Fitting a nanobody to a bacterial macro domain

This site asks a binder to handle two kinds of chemistry. Aromatic side chains form a greasy surface, and beside it run glycine-rich loops whose exposed backbone needs polar partners if it is buried. The target is a bacterial macro domain-containing protein, and the binder is a nanobody. All structures and effects described here come from computation, with no experiment behind them.

The target sequence is: MGENEIFVFGSNVNGYHGGGAARFAMNNFGAVWGNGEGLQGSSYAIPTMEGLDNMQNAVKRFYLFARAHENYKFYVTPIACGIAGYKPEEIAPMFLEIAHLDNVFLPLSFWKVLTDKMLQL

The starting nanobody is: QVQLVESGGGLVQAGASLRLSCAASGSISDNGTSAMGWYRQAPGKQRELVAAIIMDYGLTNYADSVKGRFTISRDRAKNMVYLQMNSLKPEDTAVYYCNFYEFDDDEEDESWGQGTQVTVSS

Backbone model:
């Protein structure tokens, strides 16, 4: 689509985009072999294979990037829920702050988790 | 587990148009984010991307060789994807394969159609 539309995918830290959403991003949206985090082509990599603490830090860096680039629209896949093997209940809470940004679009599976959390207060 | 049914191929002259259709059916996740698209393979060449679309978001990608001539579109409710191919060239001659991919499945199961022949004579 446009240069300002960004496909957000889960990656390993080394950027070895050999499978899953990472391979799709490399074939379709300009993801770069060897680049494991951040903007690349019309895509953004979030490292997801190095444990939950490291992933939460990476999601925070994505939040700060997306907040600083209001001209981009970010379309998030169910990151870490493919090859990395996590469930949306484990990952979606990391996106709570991001859910408030107007320029970030989250998958339905993440919204279901976030909406349930918001209603249980 | 996902079956793909392609249609619309054929023999045409250069400059003509064709429209390919592909329907996906089977075990498609209700909560998943998925993509569909078209790849092509000419004799003796590697399979190459033609166009892809993210079904949930409508994001598209095109190979440089088809930009401005081909248009991918989708019908989310029917799990269908279409490829409108205008201004066809002999270089577009290939078998065109429909593809389906779900992003929340770590099995890396791409589903492929059987292919439909497109032949563009000069």
């Amino acid at each position: 689509m446009g240069e300002n539309e960004i496909f957000v995918f889960g990656s390993n830290v080394n950027g070895y985009h050999g499978g899953g959403a990472a391979r799709f991003a490399m074939n379709n949206f300009g993801a770069v072999w060897g680049n494991g985090e951040g903007l690349q082509g019309s895509s953004y990599a979030i490292p997801t294979m190095e444990g939950l603490d490291n992933m939460q830090n990476a999601v925070k860096r994505f939040y700060l990037f997306a907040r600083a680039h209001e001209n981009y629209k970010f379309y998030v896949t169910p990151i870490a829920c493919g090859i990395a093997g996590y469930k949306p209940e484990e990952i979606a809470p990391m996106f709570l702050e991001i859910a408030h940004l107007d320029n970030v679009f989250l998958p339905l599976s993440f919204w279901k988790v976030l909406t349930d959390k918001m209603l249980q207060l | 587990q996902v079956q793909l049914v392609e249609s619309g191929g054929g023999l045409v002259q250069a400059g003509a148009s064709l429209r390919l259709s592909c329907a996906a059916s089977g075990s498609i996740s209700d909560n998943g984010t998925s993509a569909m698209g078209w790849y092509r393979q000419a004799p003796g060449k590697q399979r190459e991307l033609v166009a892809a679309i993210i079904m949930d978001y409508g994001l598209t990608n095109y190979a440089d060789s088809v930009k401005g001539r081909f248009t991918i579109s989708r019908d989310r409710a029917k799990n269908m994807v279409y490829l409108q191919m205008n201004s066809l060239k002999p270089e577009d001659t290939a078998v065109y394969y429909c593809n389906f991919y779900e992003f929340d499945d770590d099995e890396e199961d791409e589903s492929w159609g059987q292919g439909t022949q497109v032949t563009v004579s000069s």

Numbering is sequential along each chain, not by an antibody scheme. Mutations are always in the binder, and each variant is built on and compared with the reference, the best design so far.

Y57E, in CDR2, is predicted to be very harmful. The tyrosine lies against target Y75, V76 and F105 and hydrogen bonds to the backbone of V76 and F105. With glutamate, the binder has no reliable modelled placement. A charged, flexible side chain is probably a poor substitute for a ring on this largely nonpolar surface.

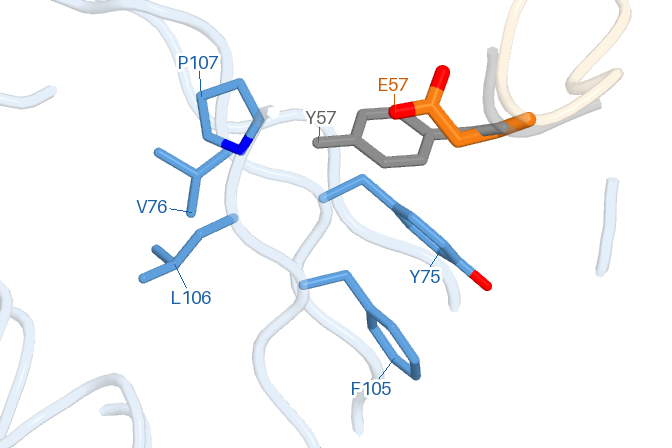
Y57E beside target Y75, V76 and F105, with the old side chain gray, the new one orange and target residues blue. Only one of the repeated predictions is pictured each time, with dashes for its possible hydrogen bonds; only those that persist from model to model count as bonds in the text.

L59F, also in CDR2, is predicted to destabilize the complex greatly. Leucine touches target M1, E5 and Y75, whereas phenylalanine trades Y75 for F29. Binder N61 also loses a hydrogen bond to target N28, suggesting that the rigid ring disturbs the neighbouring fit.

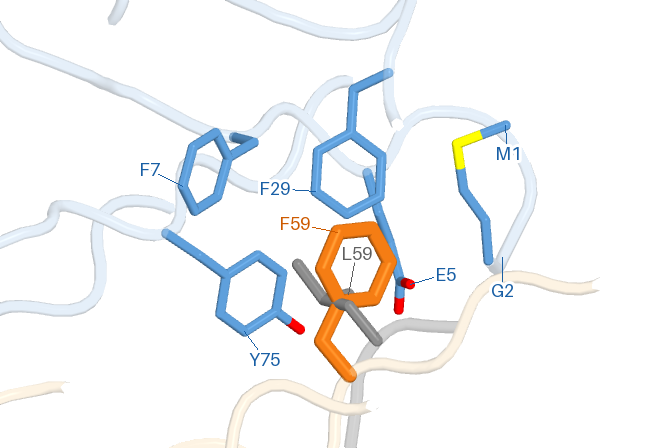
L59F among target M1, E5, F7, F29 and Y75.

Y57H is predicted to be severely harmful, and again the binding geometry is uncertain. Histidine is aromatic, but shorter and more polar than tyrosine. It presumably cannot both cover target Y75 and reach the backbone of V76 and F105.

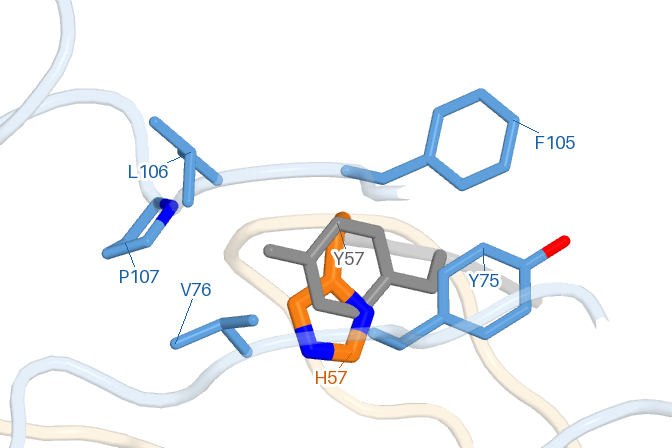
Y57H near target Y75, V76 and F105.

D106F, in CDR3, is predicted to stabilize the complex. The aspartate only grazes target G82 and I83, while phenylalanine rests against M49, A80 and G85. Binder D104 gains a main-chain hydrogen bond with target A21, although some contacts from binder N31, T33 and Y101 fade. Replacing an underused charge with buried nonpolar surface plausibly explains the gain. This variant becomes the reference.

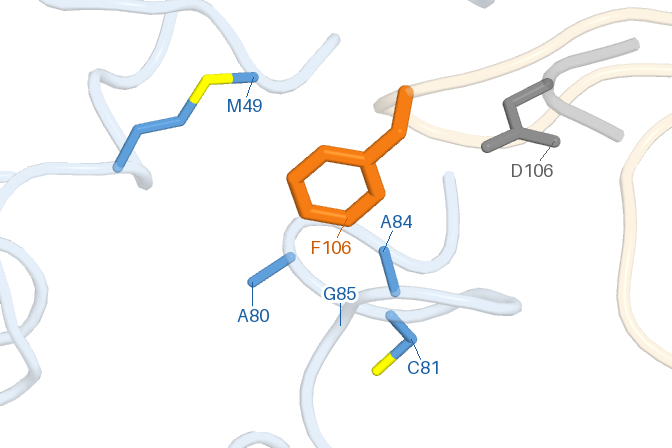
D106F near target M49, A80 and G85, with the old binder laid onto the new pose.

For N61T, at the end of CDR2, the predicted effect is harmful. Asparagine hydrogen bonds to both the side chain and backbone of target N28. Threonine keeps the backbone bond and touches F29, but the side-chain bond goes, probably because its hydroxyl lacks the amide's reach.

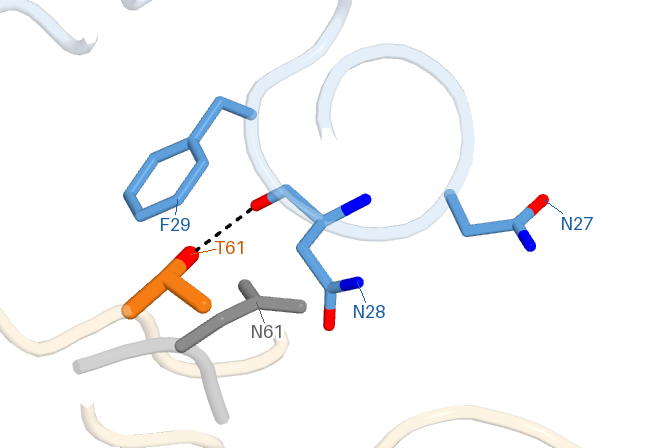
N61T next to target N28 and F29.

D105V is predicted to destabilize the complex sharply. This CDR3 aspartate sits against target G10 and I79 and hydrogen bonds to T48 and the backbone of A80. Valine has no polar group to offer and merely brushes C81 and G82. Binder D104 loses its bond to target A21 too, so the aspartate appears to anchor this stretch of loop.

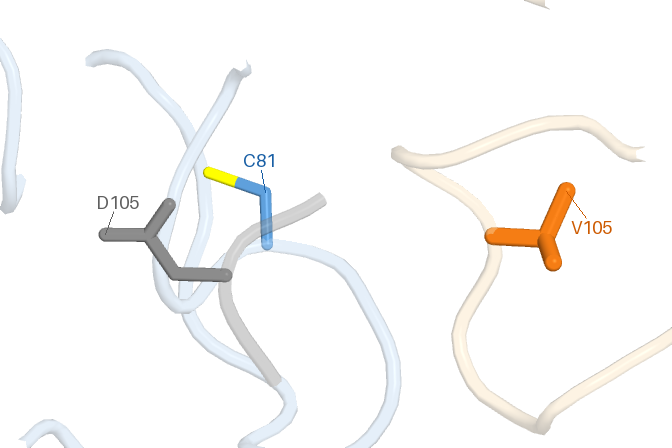
D105V near target C81, with the old binder laid onto the new pose.

F103V, in the same loop, is predicted to be highly harmful. The phenylalanine fits among target F7, G20, A21 and F24, where the aromatic surface meets a glycine-rich loop. Valine yields no dependable arrangement of the complex, most likely because it is too small to fill that space.

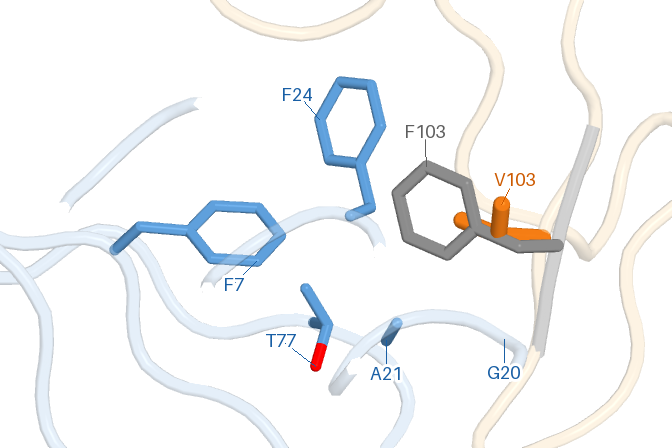
F103V among target F7, G20, A21 and F24.

G58D in CDR2 and D104S in CDR3 are together predicted to be very harmful. Position 58 has no lasting target contact in either form. D104 bonds through its main chain to target A21, touches G82 and hydrogen bonds to the backbone of I83, while serine only skims C81. Those losses make D104S a suspect, but replacing a glycine could strain CDR2, and the pair cannot be separated.

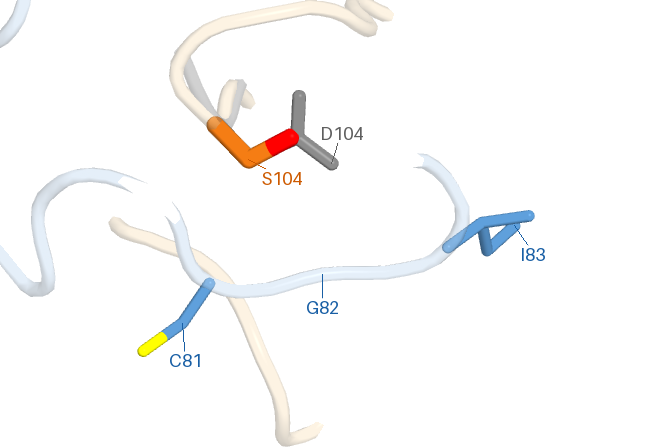
D104S beside target C81, G82 and I83.

I54P, in CDR2, is predicted to destabilize the complex severely. Isoleucine nestles against target F7, F24 and F29, a natural setting for a branched hydrocarbon. With proline, no trustworthy placement emerges. It may both underfill the patch and distort the binder's backbone.

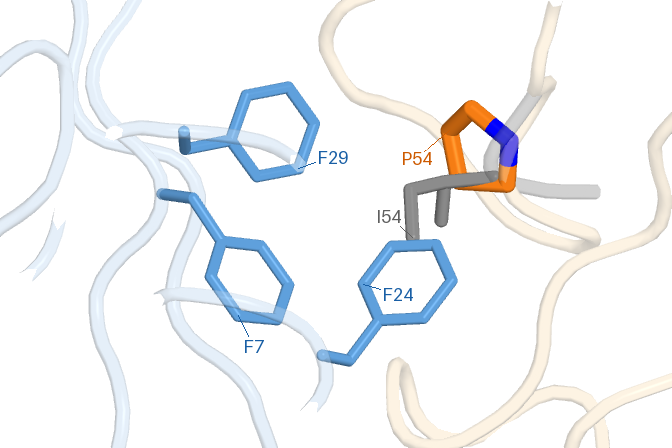
I54P by target F7, F24 and F29, with the variant laid onto the earlier design's pose.

A strongly harmful effect is predicted for E110Y, late in CDR3. Glutamate forms a salt bridge with target R23, and tyrosine finds no persistent partner. Binder Y101 and F106 lose contacts as well, so the charge pair may help hold the loop in place.

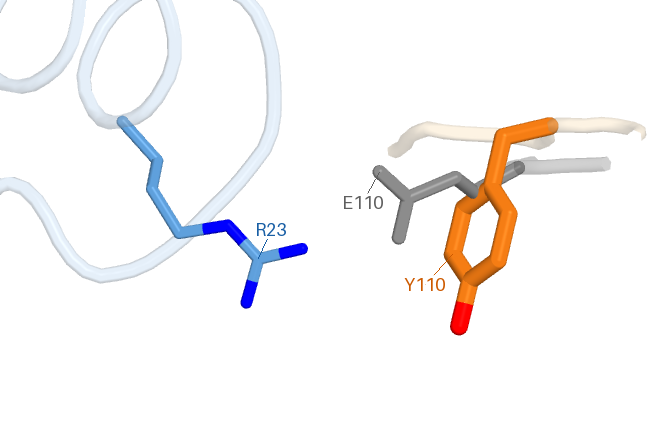
E110Y near target R23.

E107L, also in CDR3, is predicted to be harmful. Glutamate lightly touches target G20 and I83, and leucine just grazes G20. Such faint contacts do not explain the result.

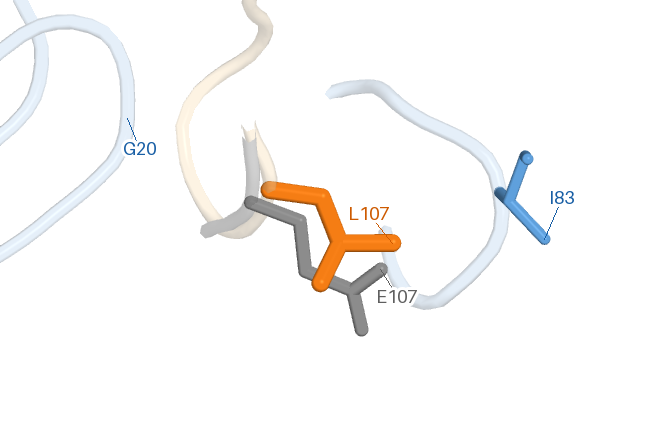
E107L near target G20 and I83.

N61D is predicted to destabilize the complex. Aspartate still touches target N28 but forms none of the asparagine's hydrogen bonds. The shape is almost unchanged, which points to the missing amide donor or the added charge.

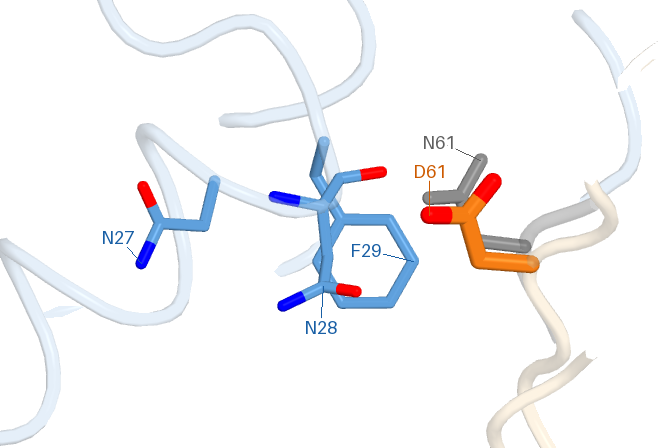
N61D next to target N27, N28 and F29.

Y101L, in CDR3, is predicted to be helpful. Tyrosine contacts target R23 and F24 and hydrogen bonds to R23 and the backbone of G20, while leucine keeps only F24. However, binder D105 and F106 gain main-chain hydrogen bonds with target A21 and G20 respectively, and binder E107 settles against I83, though F106 leaves A80 and G85. The smaller side chain seems to let CDR3 pair more closely with the target's backbone. This variant, carrying D106F and Y101L, is the new reference.

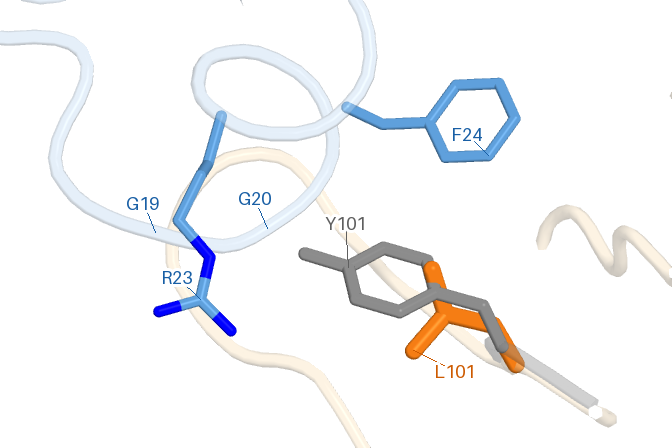
Y101L beside target G20, R23 and F24.

D105Y is predicted to be very harmful. The aspartate's bonds to target A21, T48 and A80 vanish, the tyrosine makes only glancing contact with G20 and I83, and the binder shifts. Taken with D105V, this suggests that the pocket needs a compact hydrogen-bond acceptor.

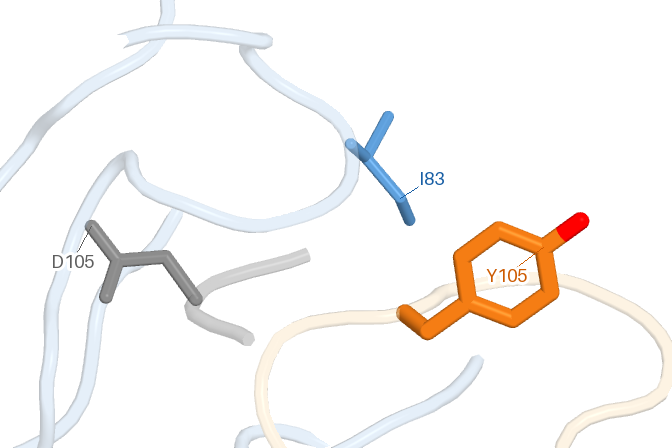
D105Y near target I83, with the old binder laid onto the new pose.

L101V is predicted to be harmless, with no clear gain or loss. Valine touches target F24 as leucine does, and binder F106 picks up target N12. Either modest aliphatic side chain apparently suffices, and the reference keeps leucine.

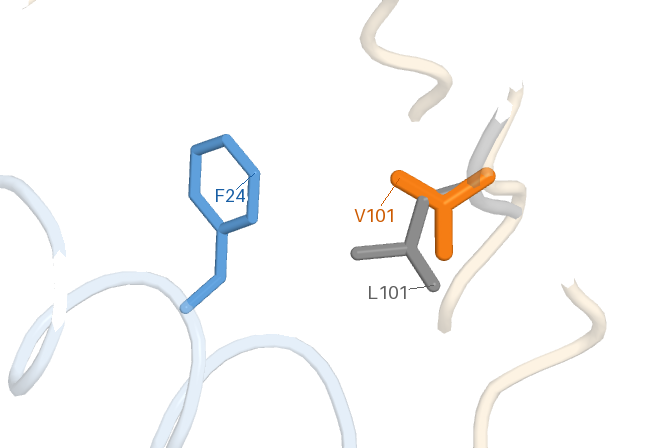
L101V against target F24.

G32L in CDR1 and D56E in CDR2 are jointly predicted to stabilize the complex. Position 32 makes no sustained target contact before or after. Neither does D56, but the longer glutamate reaches the backbone of target L108 and hydrogen bonds to it. Binder F106 also gains contact with target N12. The new bond is a plausible contributor, although neither mutation is tested alone. Both enter the reference.

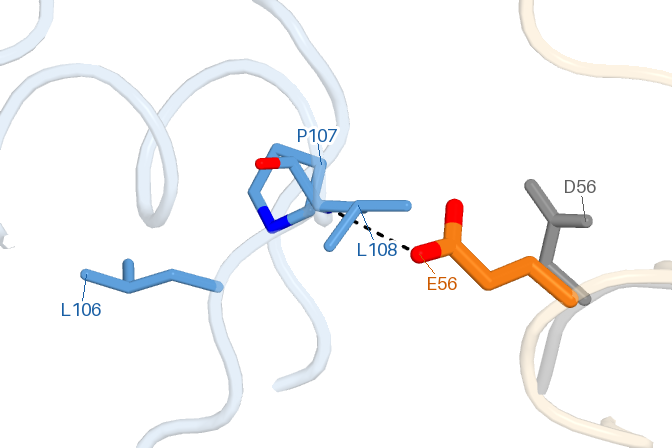
D56E beside target L106, P107 and L108.

That variant is the best of the run. It carries G32L, D56E, Y101L and D106F, has a confidently modelled interface, and is predicted to be a large improvement on the start.

Its sequence is: QVQLVESGGGLVQAGASLRLSCAASGSISDNLTSAMGWYRQAPGKQRELVAAIIMEYGLTNYADSVKGRFTISRDRAKNMVYLQMNSLKPEDTAVYYCNFLEFDDFEEDESWGQGTQVTVSS

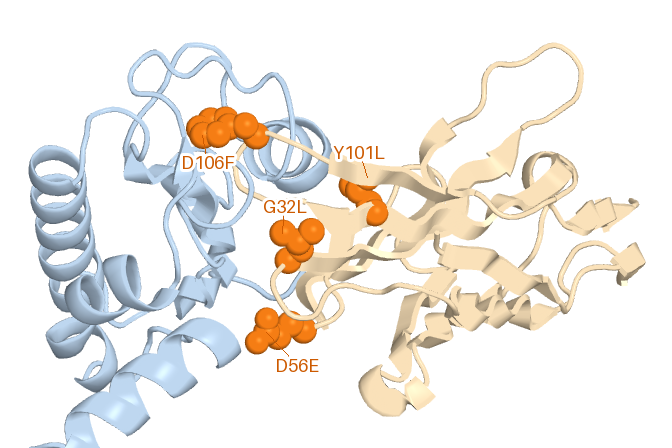
The final complex, with the target pale blue, the binder pale orange and the side chains changed from the start as orange spheres.

The predictions favor a binder that covers the target's aromatic surface with well-sized nonpolar groups. That means isoleucine at 54 and phenylalanine at 103 against target F7 and F24, leucine at 59, and leucine or valine at 101. Tyrosine at 57 supplies both a ring and bonds to the target's backbone, and phenylalanine at 106 adds cover near target M49.

The favored polar groups are just as specific: aspartate at 105 for target T48 and A80, asparagine at 61 for target N28, and glutamate at 110, which pairs with target R23 when tested, although binder E108 holds that role in the final model. Aspartate at 104 and glutamate at 56 have support only from paired mutations, and glutamate at 107 is preferred for unclear reasons. The predictions argue against shrinking the rings at 57 and 103, enlarging 59, placing proline at 54, or exchanging the CDR3 acids at 105, 107 and 110 for hydrophobic side chains.